# Side-chain replacements in a minibinder against a bacterial metal-dependent hydrolase

The target is a bacterial metal-dependent hydrolase.

Target sequence: MSRKTSFNKATALKENVGKWATRIGVHPNRVQIQRMTKKWASCSTGGRICFSTDLLKEDRAFQEVVIVHELLHLRVPNHGKLFKSMMNAYLPHWETAVNGRVTRMCGY

Starting binder sequence: QEEEEEEEEESSSSAREHRRIMSKFYDKAERFVNSVDENGASKAVEKMGKFFEKFGEEYLKDFPEIYIIKEAVMQILEEEQQQQ

Predicted structure:
Amino acid sequence: MSRKTSFNKATALKENVGKWATRIGVHPNRVQIQRMTKKWASCSTGGRICFSTDLLKEDRAFQEVVIVHELLHLRVPNHGKLFKSMMNAYLPHWETAVNGRVTRMCGY
Amino acid sequence: QEEEEEEEEESSSSAREHRRIMSKFYDKAERFVNSVDENGASKAVEKMGKFFEKFGEEYLKDFPEIYIIKEAVMQILEEEQQQQ
């Protein structure tokens, strides 16, 4: 299992980010994967989106929740009614996919 | 500078147009949601329906993700109507 799996998983995550960015209609300036322990993802000055290396260890469904959440924030910045309904529309089962991992998502 | 994005030159102008169209619908959706808060769900539903009939149907063939925005707005409006 340690056959450069982290590099392959990182590449797959970035590809998935690209596909979702196209669907949502946003363009992140830069996508990086970094060691982060307090958040699953963050957006820095200049529009860089960073995802935690811990996210690479999680299942695909949860990875997509984090990806869509961060990308959608680029266009719908507030966690109001529209943000929540867009999450429901893009990912109808996102709450189930989170499955209790919400603590590191609330850092917005 | 070490991170490289894959370049897809032929899709970049199409992707930019997609983002422009989606942004217009995101803007409209936000305004309709605010209108629900100010004027009530019945008027907001009517205006949104007319907007998607007139402009959205032509775009839906080329930009099906507009359906996602429509669905999101309709969910909000339905929830607001049930509160009354």

All structures and effects on binding are computed rather than measured, and reflect how a structure prediction model judges the interface.

## Variant 1

The binder replacements E3->R, E5->Q, E65->K and I69->Q are predicted to be very harmful relative to the starting design, the initial baseline. The model cannot place this variant reliably. In the baseline's fourth helix, E65 lies against target R23 and I69 against target M86. Lysine may repel the arginine, and glutamine offers the methionine a less hydrophobic partner.

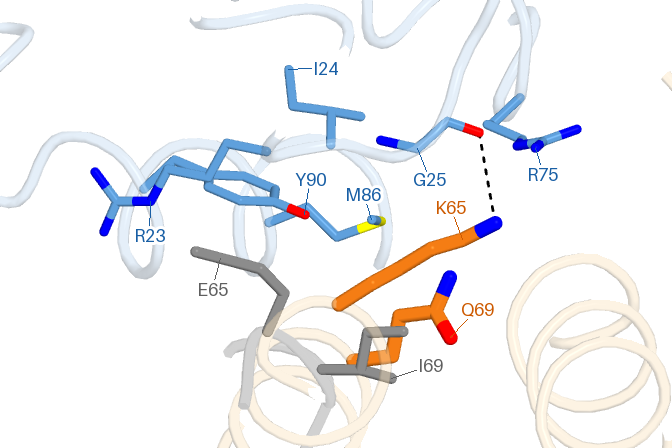
E65->K and I69->Q near target R23 and M86, with old side chains gray, new ones orange and target residues blue. In every panel, a dashed line is a polar contact in that particular model; the discussion ignores those that don't recur across predictions.

## Variant 2

R19->L, I68->L, E71->M and I76->N together are expected to hurt badly. The binding mode becomes uncertain. Baseline R19, in the first helix, rests on the target's G25–H27 loop, I68 on target A89 and Y90, and I76 on target K81, L82 and S85. Asparagine at 76 may give up useful hydrophobic packing.

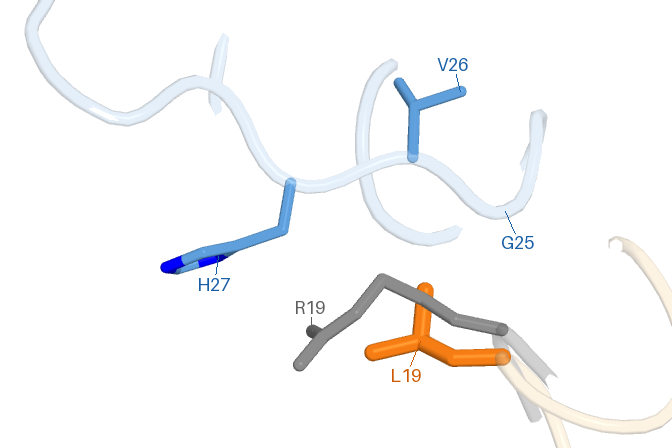
R19->L beside target G25, V26 and H27.

## Variant 3

With A41->G, V45->S, K70->R and A72->K, predicted affinity is much lower. No dependable complex emerges. Of these positions, only A72 steadily touches the target, lying against its S85 and M86 and hydrogen bonding to that serine through the backbone. Lysine may be too large there, while glycine and serine could destabilize the binder's second helix.

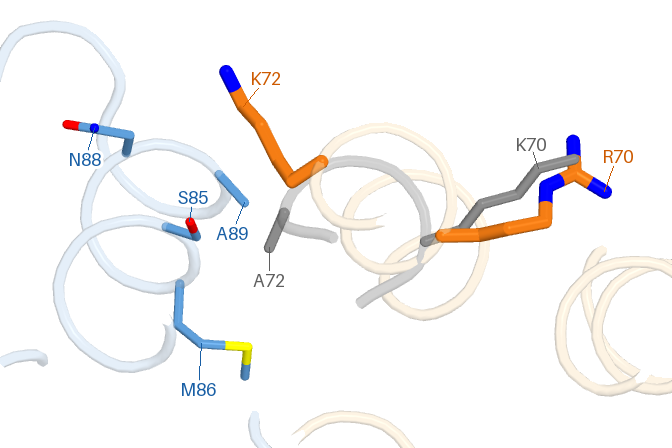
A72->K and K70->R with target S85, M86, N88 and A89.

## Variant 4

The predicted effect of E5->D, D27->E and Q75->A is negative. Binder D27 forms a salt bridge with target R75, which the longer glutamate fails to keep despite its equal charge. Binder H18 also loses its hydrogen bond to the target T22 backbone, and binder R19 leaves target G25 and V26. Position 75 only grazes the target before and after, so the first helix is the likelier source of the decline.

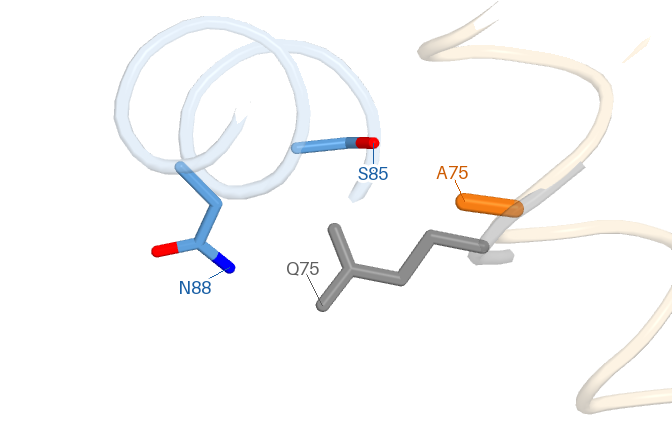
Q75->A near target S85 and N88.

## Variant 5

A15->L, Y26->F and I68->D make the design far less likely to bind, by the model. Its placement is unresolved. Baseline Y26 sits against target R75, V76 and M86 and hydrogen bonds to target Y90 and the I24 backbone. Phenylalanine lacks the hydroxyl for such bonds, and aspartate brings charge to position 68, but their effects cannot be separated here.

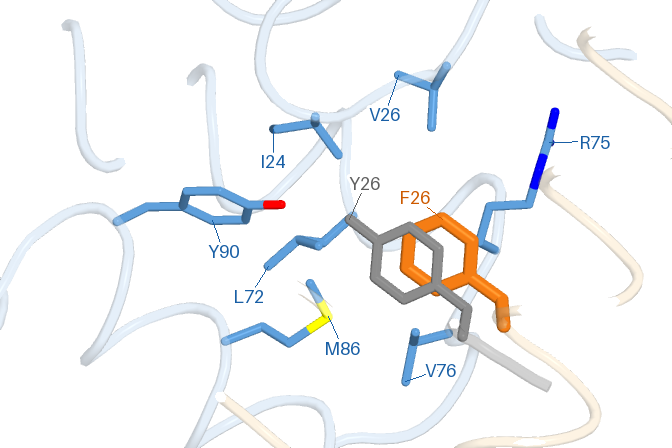
Y26->F among target I24, R75, V76, M86 and Y90.

## Variant 6

Y26->W, E30->D and I76->M are predicted to be strongly harmful. The model settles on no trustworthy arrangement. Tryptophan may not fit the space that tyrosine fills, and methionine puts a flexible chain where branched I76 meets the target's K81–S85 stretch. Baseline E30 only brushes target L82.

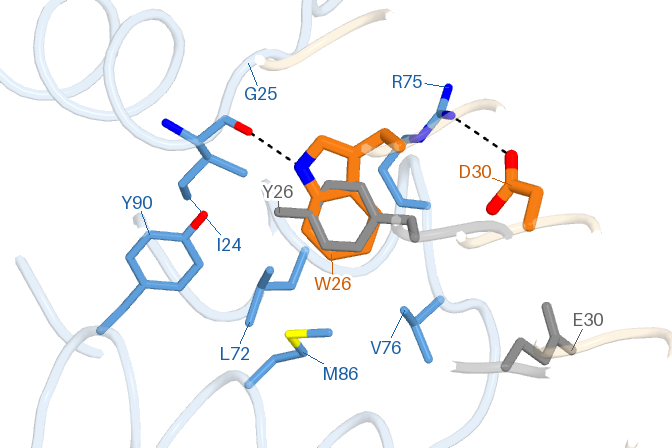
Y26->W and E30->D with target I24, R75, V76 and M86.

## Variant 7

Predicted affinity falls sharply with E5->L, R19->L, A72->I and Q75->A. Docking is again uncertain. Isoleucine adds branched bulk where binder A72 closely approaches target S85 and M86, so crowding is plausible, although the change against the target loop at binder position 19 could also contribute.

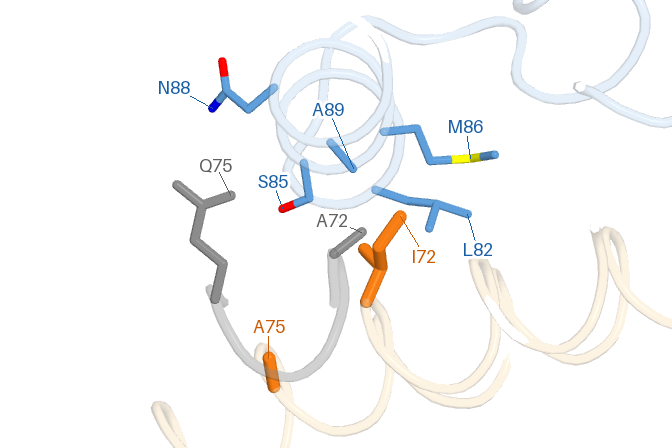
A72->I and Q75->A near target L82, S85 and M86.

## Variant 8

E5->D, Y26->Q, D27->Q and E80->Y are expected to hurt severely. No reliable structure of the complex results. The variant removes the aromatic ring at 26, along with the acidic groups through which binder D27 and E80 pair with target R75 and K81, respectively. Any of these losses could matter.

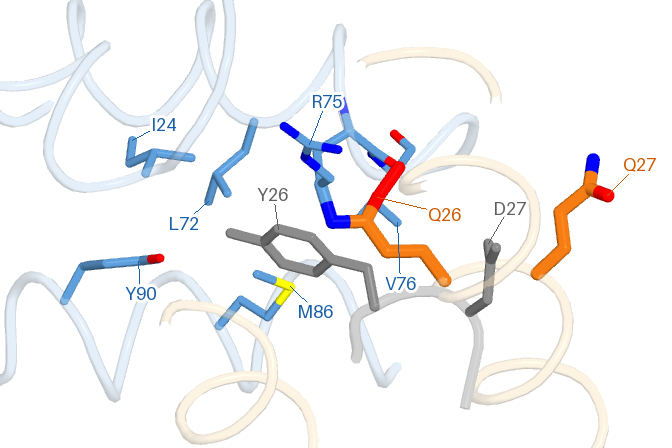
Y26->Q and D27->Q near target R75, V76 and M86.

## Variant 9

E3->Q, E5->P, E65->Q and I66->V are predicted to be helpful, and this variant becomes the baseline. The binder shifts on the target. Whereas E65 leaned on target R23, Q65 hydrogen bonds to the target T22 backbone and lies against target I24 and G25. An amide can donate a hydrogen bond to a backbone carbonyl, which a carboxylate cannot. This may explain the gain, though the other replacements, which make no lasting contact, could contribute indirectly.

Binder H18 and R19 lose the same contacts as in variant 4, suggesting that these are dispensable.

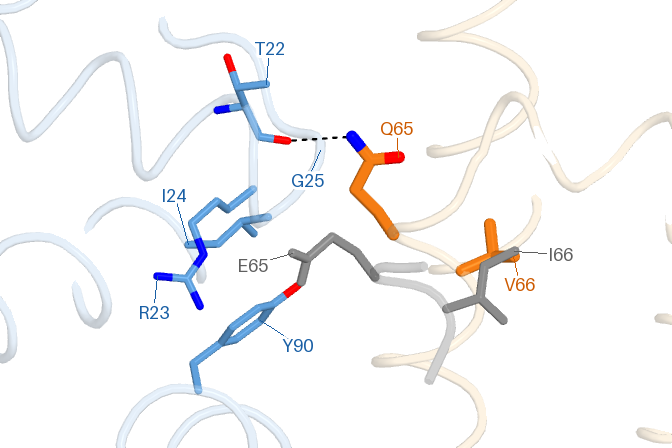
E65->Q and I66->V with target T22, R23, I24 and G25.

## Variant 10

For E30->R, A72->E and Q75->S, the predicted effect is strongly negative. The model finds no convincing position for the binder. Its residues 30 and 75 are peripheral in the baseline, so suspicion falls on glutamate at 72, which brings size and charge up against target S85 and M86.

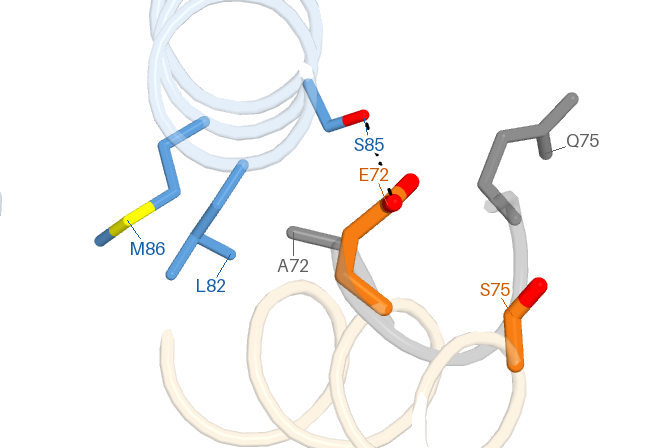
A72->E and Q75->S near target L82, S85 and M86.

## Variant 11

Carrying M22->Y, Y26->Q, E30->N and Q65->S, the binder is much less likely to bind, by the model. Its orientation is undetermined. Tyrosine may crowd target G25, where binder M22 rests, and glutamine cannot supply the flat ring of Y26. Serine at 65 is probably too short to reach the target T22 backbone.

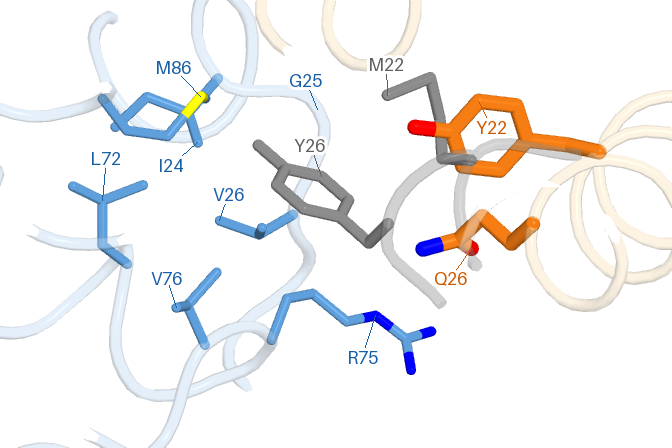
Y26->Q and M22->Y, laid onto the baseline pose, with target I24, G25, R75 and M86.

## Variant 12

Y26->E, A29->G, E30->D and I76->V lower predicted affinity greatly. The complex cannot be modelled with confidence. Glutamate puts charge near the hydrophobic target V76 and M86. Glycine removes the methyl group that binder A29 sets against target L82 and may loosen the helix, while valine shortens the side chain facing target K81 and S85.

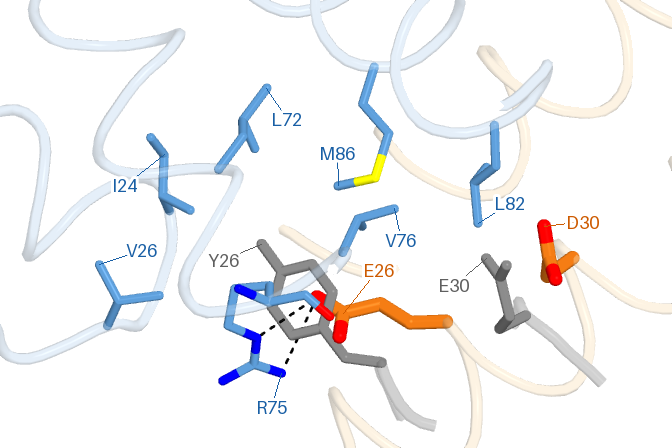
Y26->E and E30->D with target R75, V76, L82 and M86.

## Variant 13

E6->Q, S23->G and I68->D are expected to help, and all are carried into the new baseline. Binder I68 simply rested on target Y90. D68 keeps that contact, adds a hydrogen bond to it and forms a salt bridge with target R23. Binder Q6 makes no stable contact, and binder G23, like the serine, only skims target R75.

Elsewhere, binder H18 gains a hydrogen bond to target H27, the binder R19 backbone bonds to target R75, and binder Y26 reaches target V26, while binder I69 leaves target M86. Aspartate is a plausible contributor, but it also appeared in variant 5, so its value may depend on the surrounding sequence.

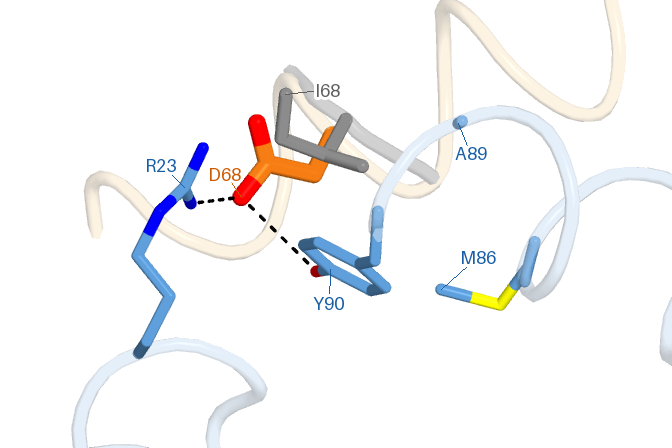
I68->D with target R23, M86, A89 and Y90.

## Variant 14

Y26->F, L60->K and E71->K are predicted to be harmful. F26 preserves the packing against target V26, R75, V76 and M86 but loses the hydrogen bond to the target I24 backbone. Neither lysine steadily touches the target. The missing hydroxyl is the most direct explanation, although altered charge or folding cannot be excluded.

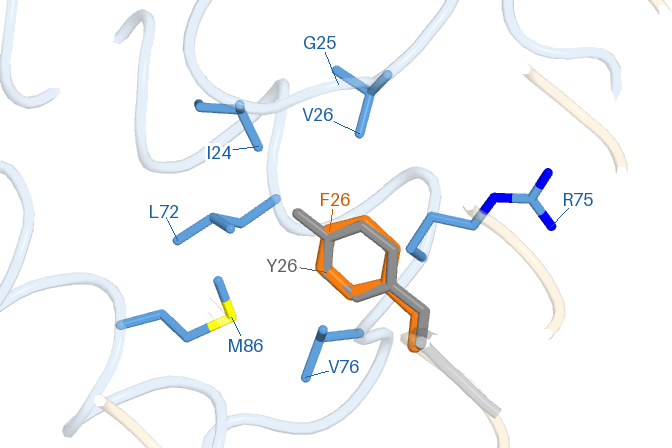
Y26->F among target I24, V26, R75, V76 and M86.

## Variant 15

Predicted affinity is far lower with R19->L, D68->E and I76->T. L19 keeps the arginine's contacts and adds target V26. E68 retains the salt bridge to target R23 but not the hydrogen bond to target Y90, and T76 trades packing on target K81 and S85 for a hydrogen bond to that serine.

Binder H18 and Y26 lose target H27 and V26, respectively. Gains elsewhere, including a salt bridge from binder D37 to target K81, evidently do not compensate. The contacts do not fully explain so large a drop.

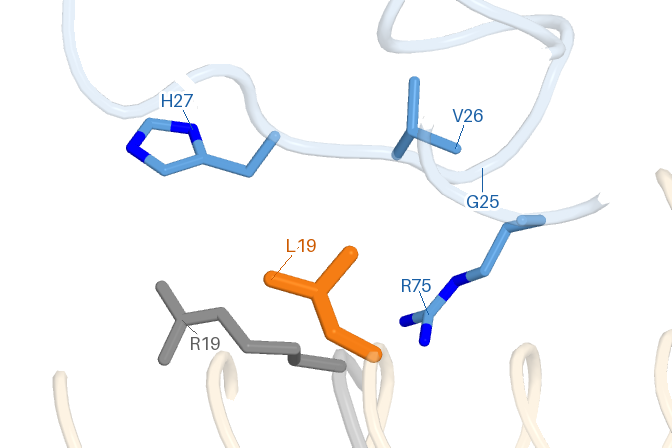
R19->L beside target V26, H27 and R75.

## Variant 16

The predicted effect of M22->L, E30->D, V33->R and D68->G is markedly negative. No credible binding geometry remains. Glycine at 68 has no side chain to engage target R23 or Y90. Branched leucine may fit target G25 less well than methionine, and arginine at 33 brings like charge near target K81.

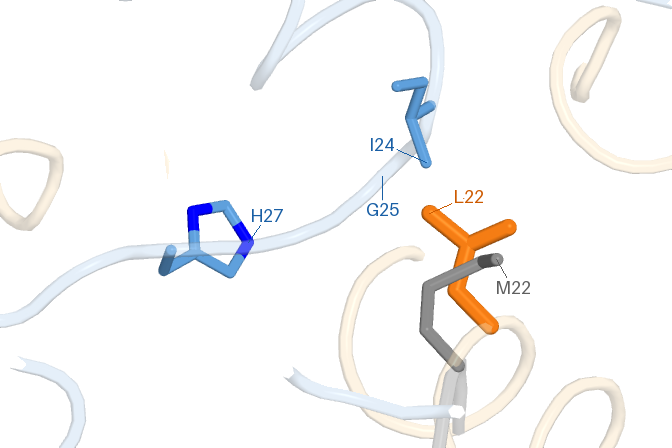
M22->L near target I24, G25 and H27.

## Variant 17

E2->Q, H18->F, Q65->L and E80->L are expected to hurt greatly. The model is unsure where this binder sits. The nonpolar side chains cannot reproduce the hydrogen bonds from binder H18 to target H27 and from binder Q65 to target T22, or the salt bridge from binder E80 to target K81.

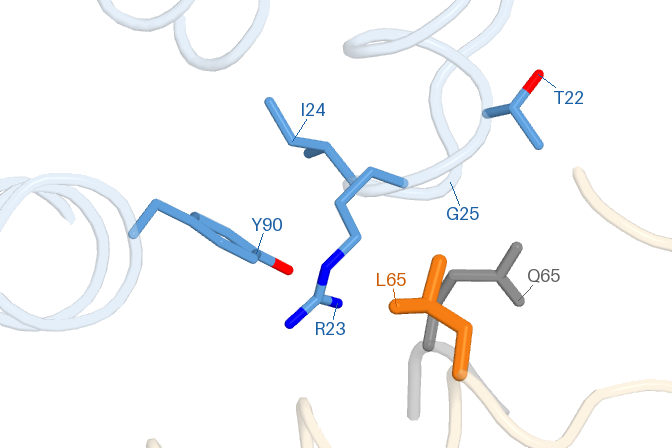
Q65->L, laid onto the baseline pose, with target T22, I24 and G25.

## Variant 18

A29->S, E30->Q and D68->N leave the design much less likely to bind, by the model. S29 and Q30 lie against target L82, and binder Q65 gains contact with target R23, while binder Y26 loses target V26. N68 still touches target Y90, but its hydrogen bond there and the salt bridge to target R23 are gone. Since asparagine is about the size of aspartate, this suggests that the carboxylate matters, though the other replacements may share responsibility.

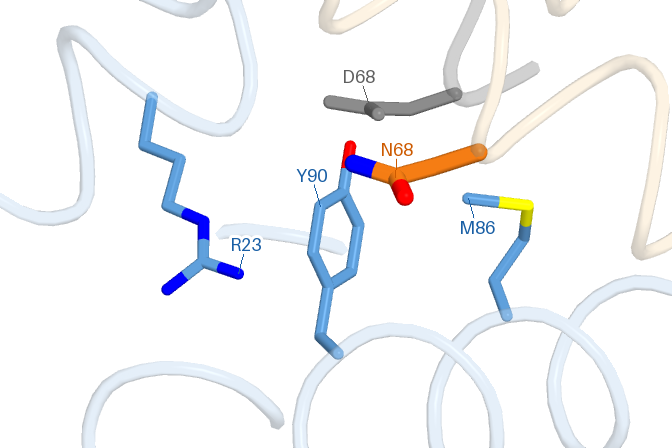
D68->N with target R23, M86 and Y90.

## Final design and target preferences

Variant 13 is the best overall, with a confidently modelled interface and much higher predicted affinity than the start. It carries E3->Q, E5->P, E6->Q, S23->G, E65->Q, I66->V and I68->D.

Final binder sequence: QEQEPQEEEESSSSAREHRRIMGKFYDKAERFVNSVDENGASKAVEKMGKFFEKFGEEYLKDFPQVYDIKEAVMQILEEEQQQQ

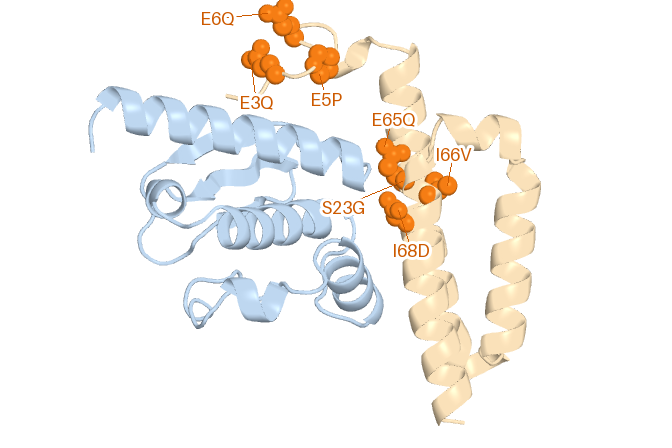
The final complex, with the target pale blue, the binder pale orange and side chains that differ from the start as orange spheres.

No replacement is tested alone, so individual preferences are inferences. On the binder's first helix, the predictions favor tyrosine at 26, with its ring against target V26, R75, V76 and M86 and its hydroxyl available to the target I24 backbone. Binder H18, R19 and M22 cover the target's G25–H27 loop, and a small A29 meets target L82.

On the fourth helix, they favor glutamine at 65 for the target T22 backbone and aspartate at 68 for target R23 and Y90. Further along, they favor alanine at 72 against target S85 and M86, a hydrophobic isoleucine at 76, and an acidic residue at 80 opposite target K81. They disfavor bulk at 72, substitutes for tyrosine at 26, smaller polar side chains at 76, and lengthening or neutralizing the aspartate at 68.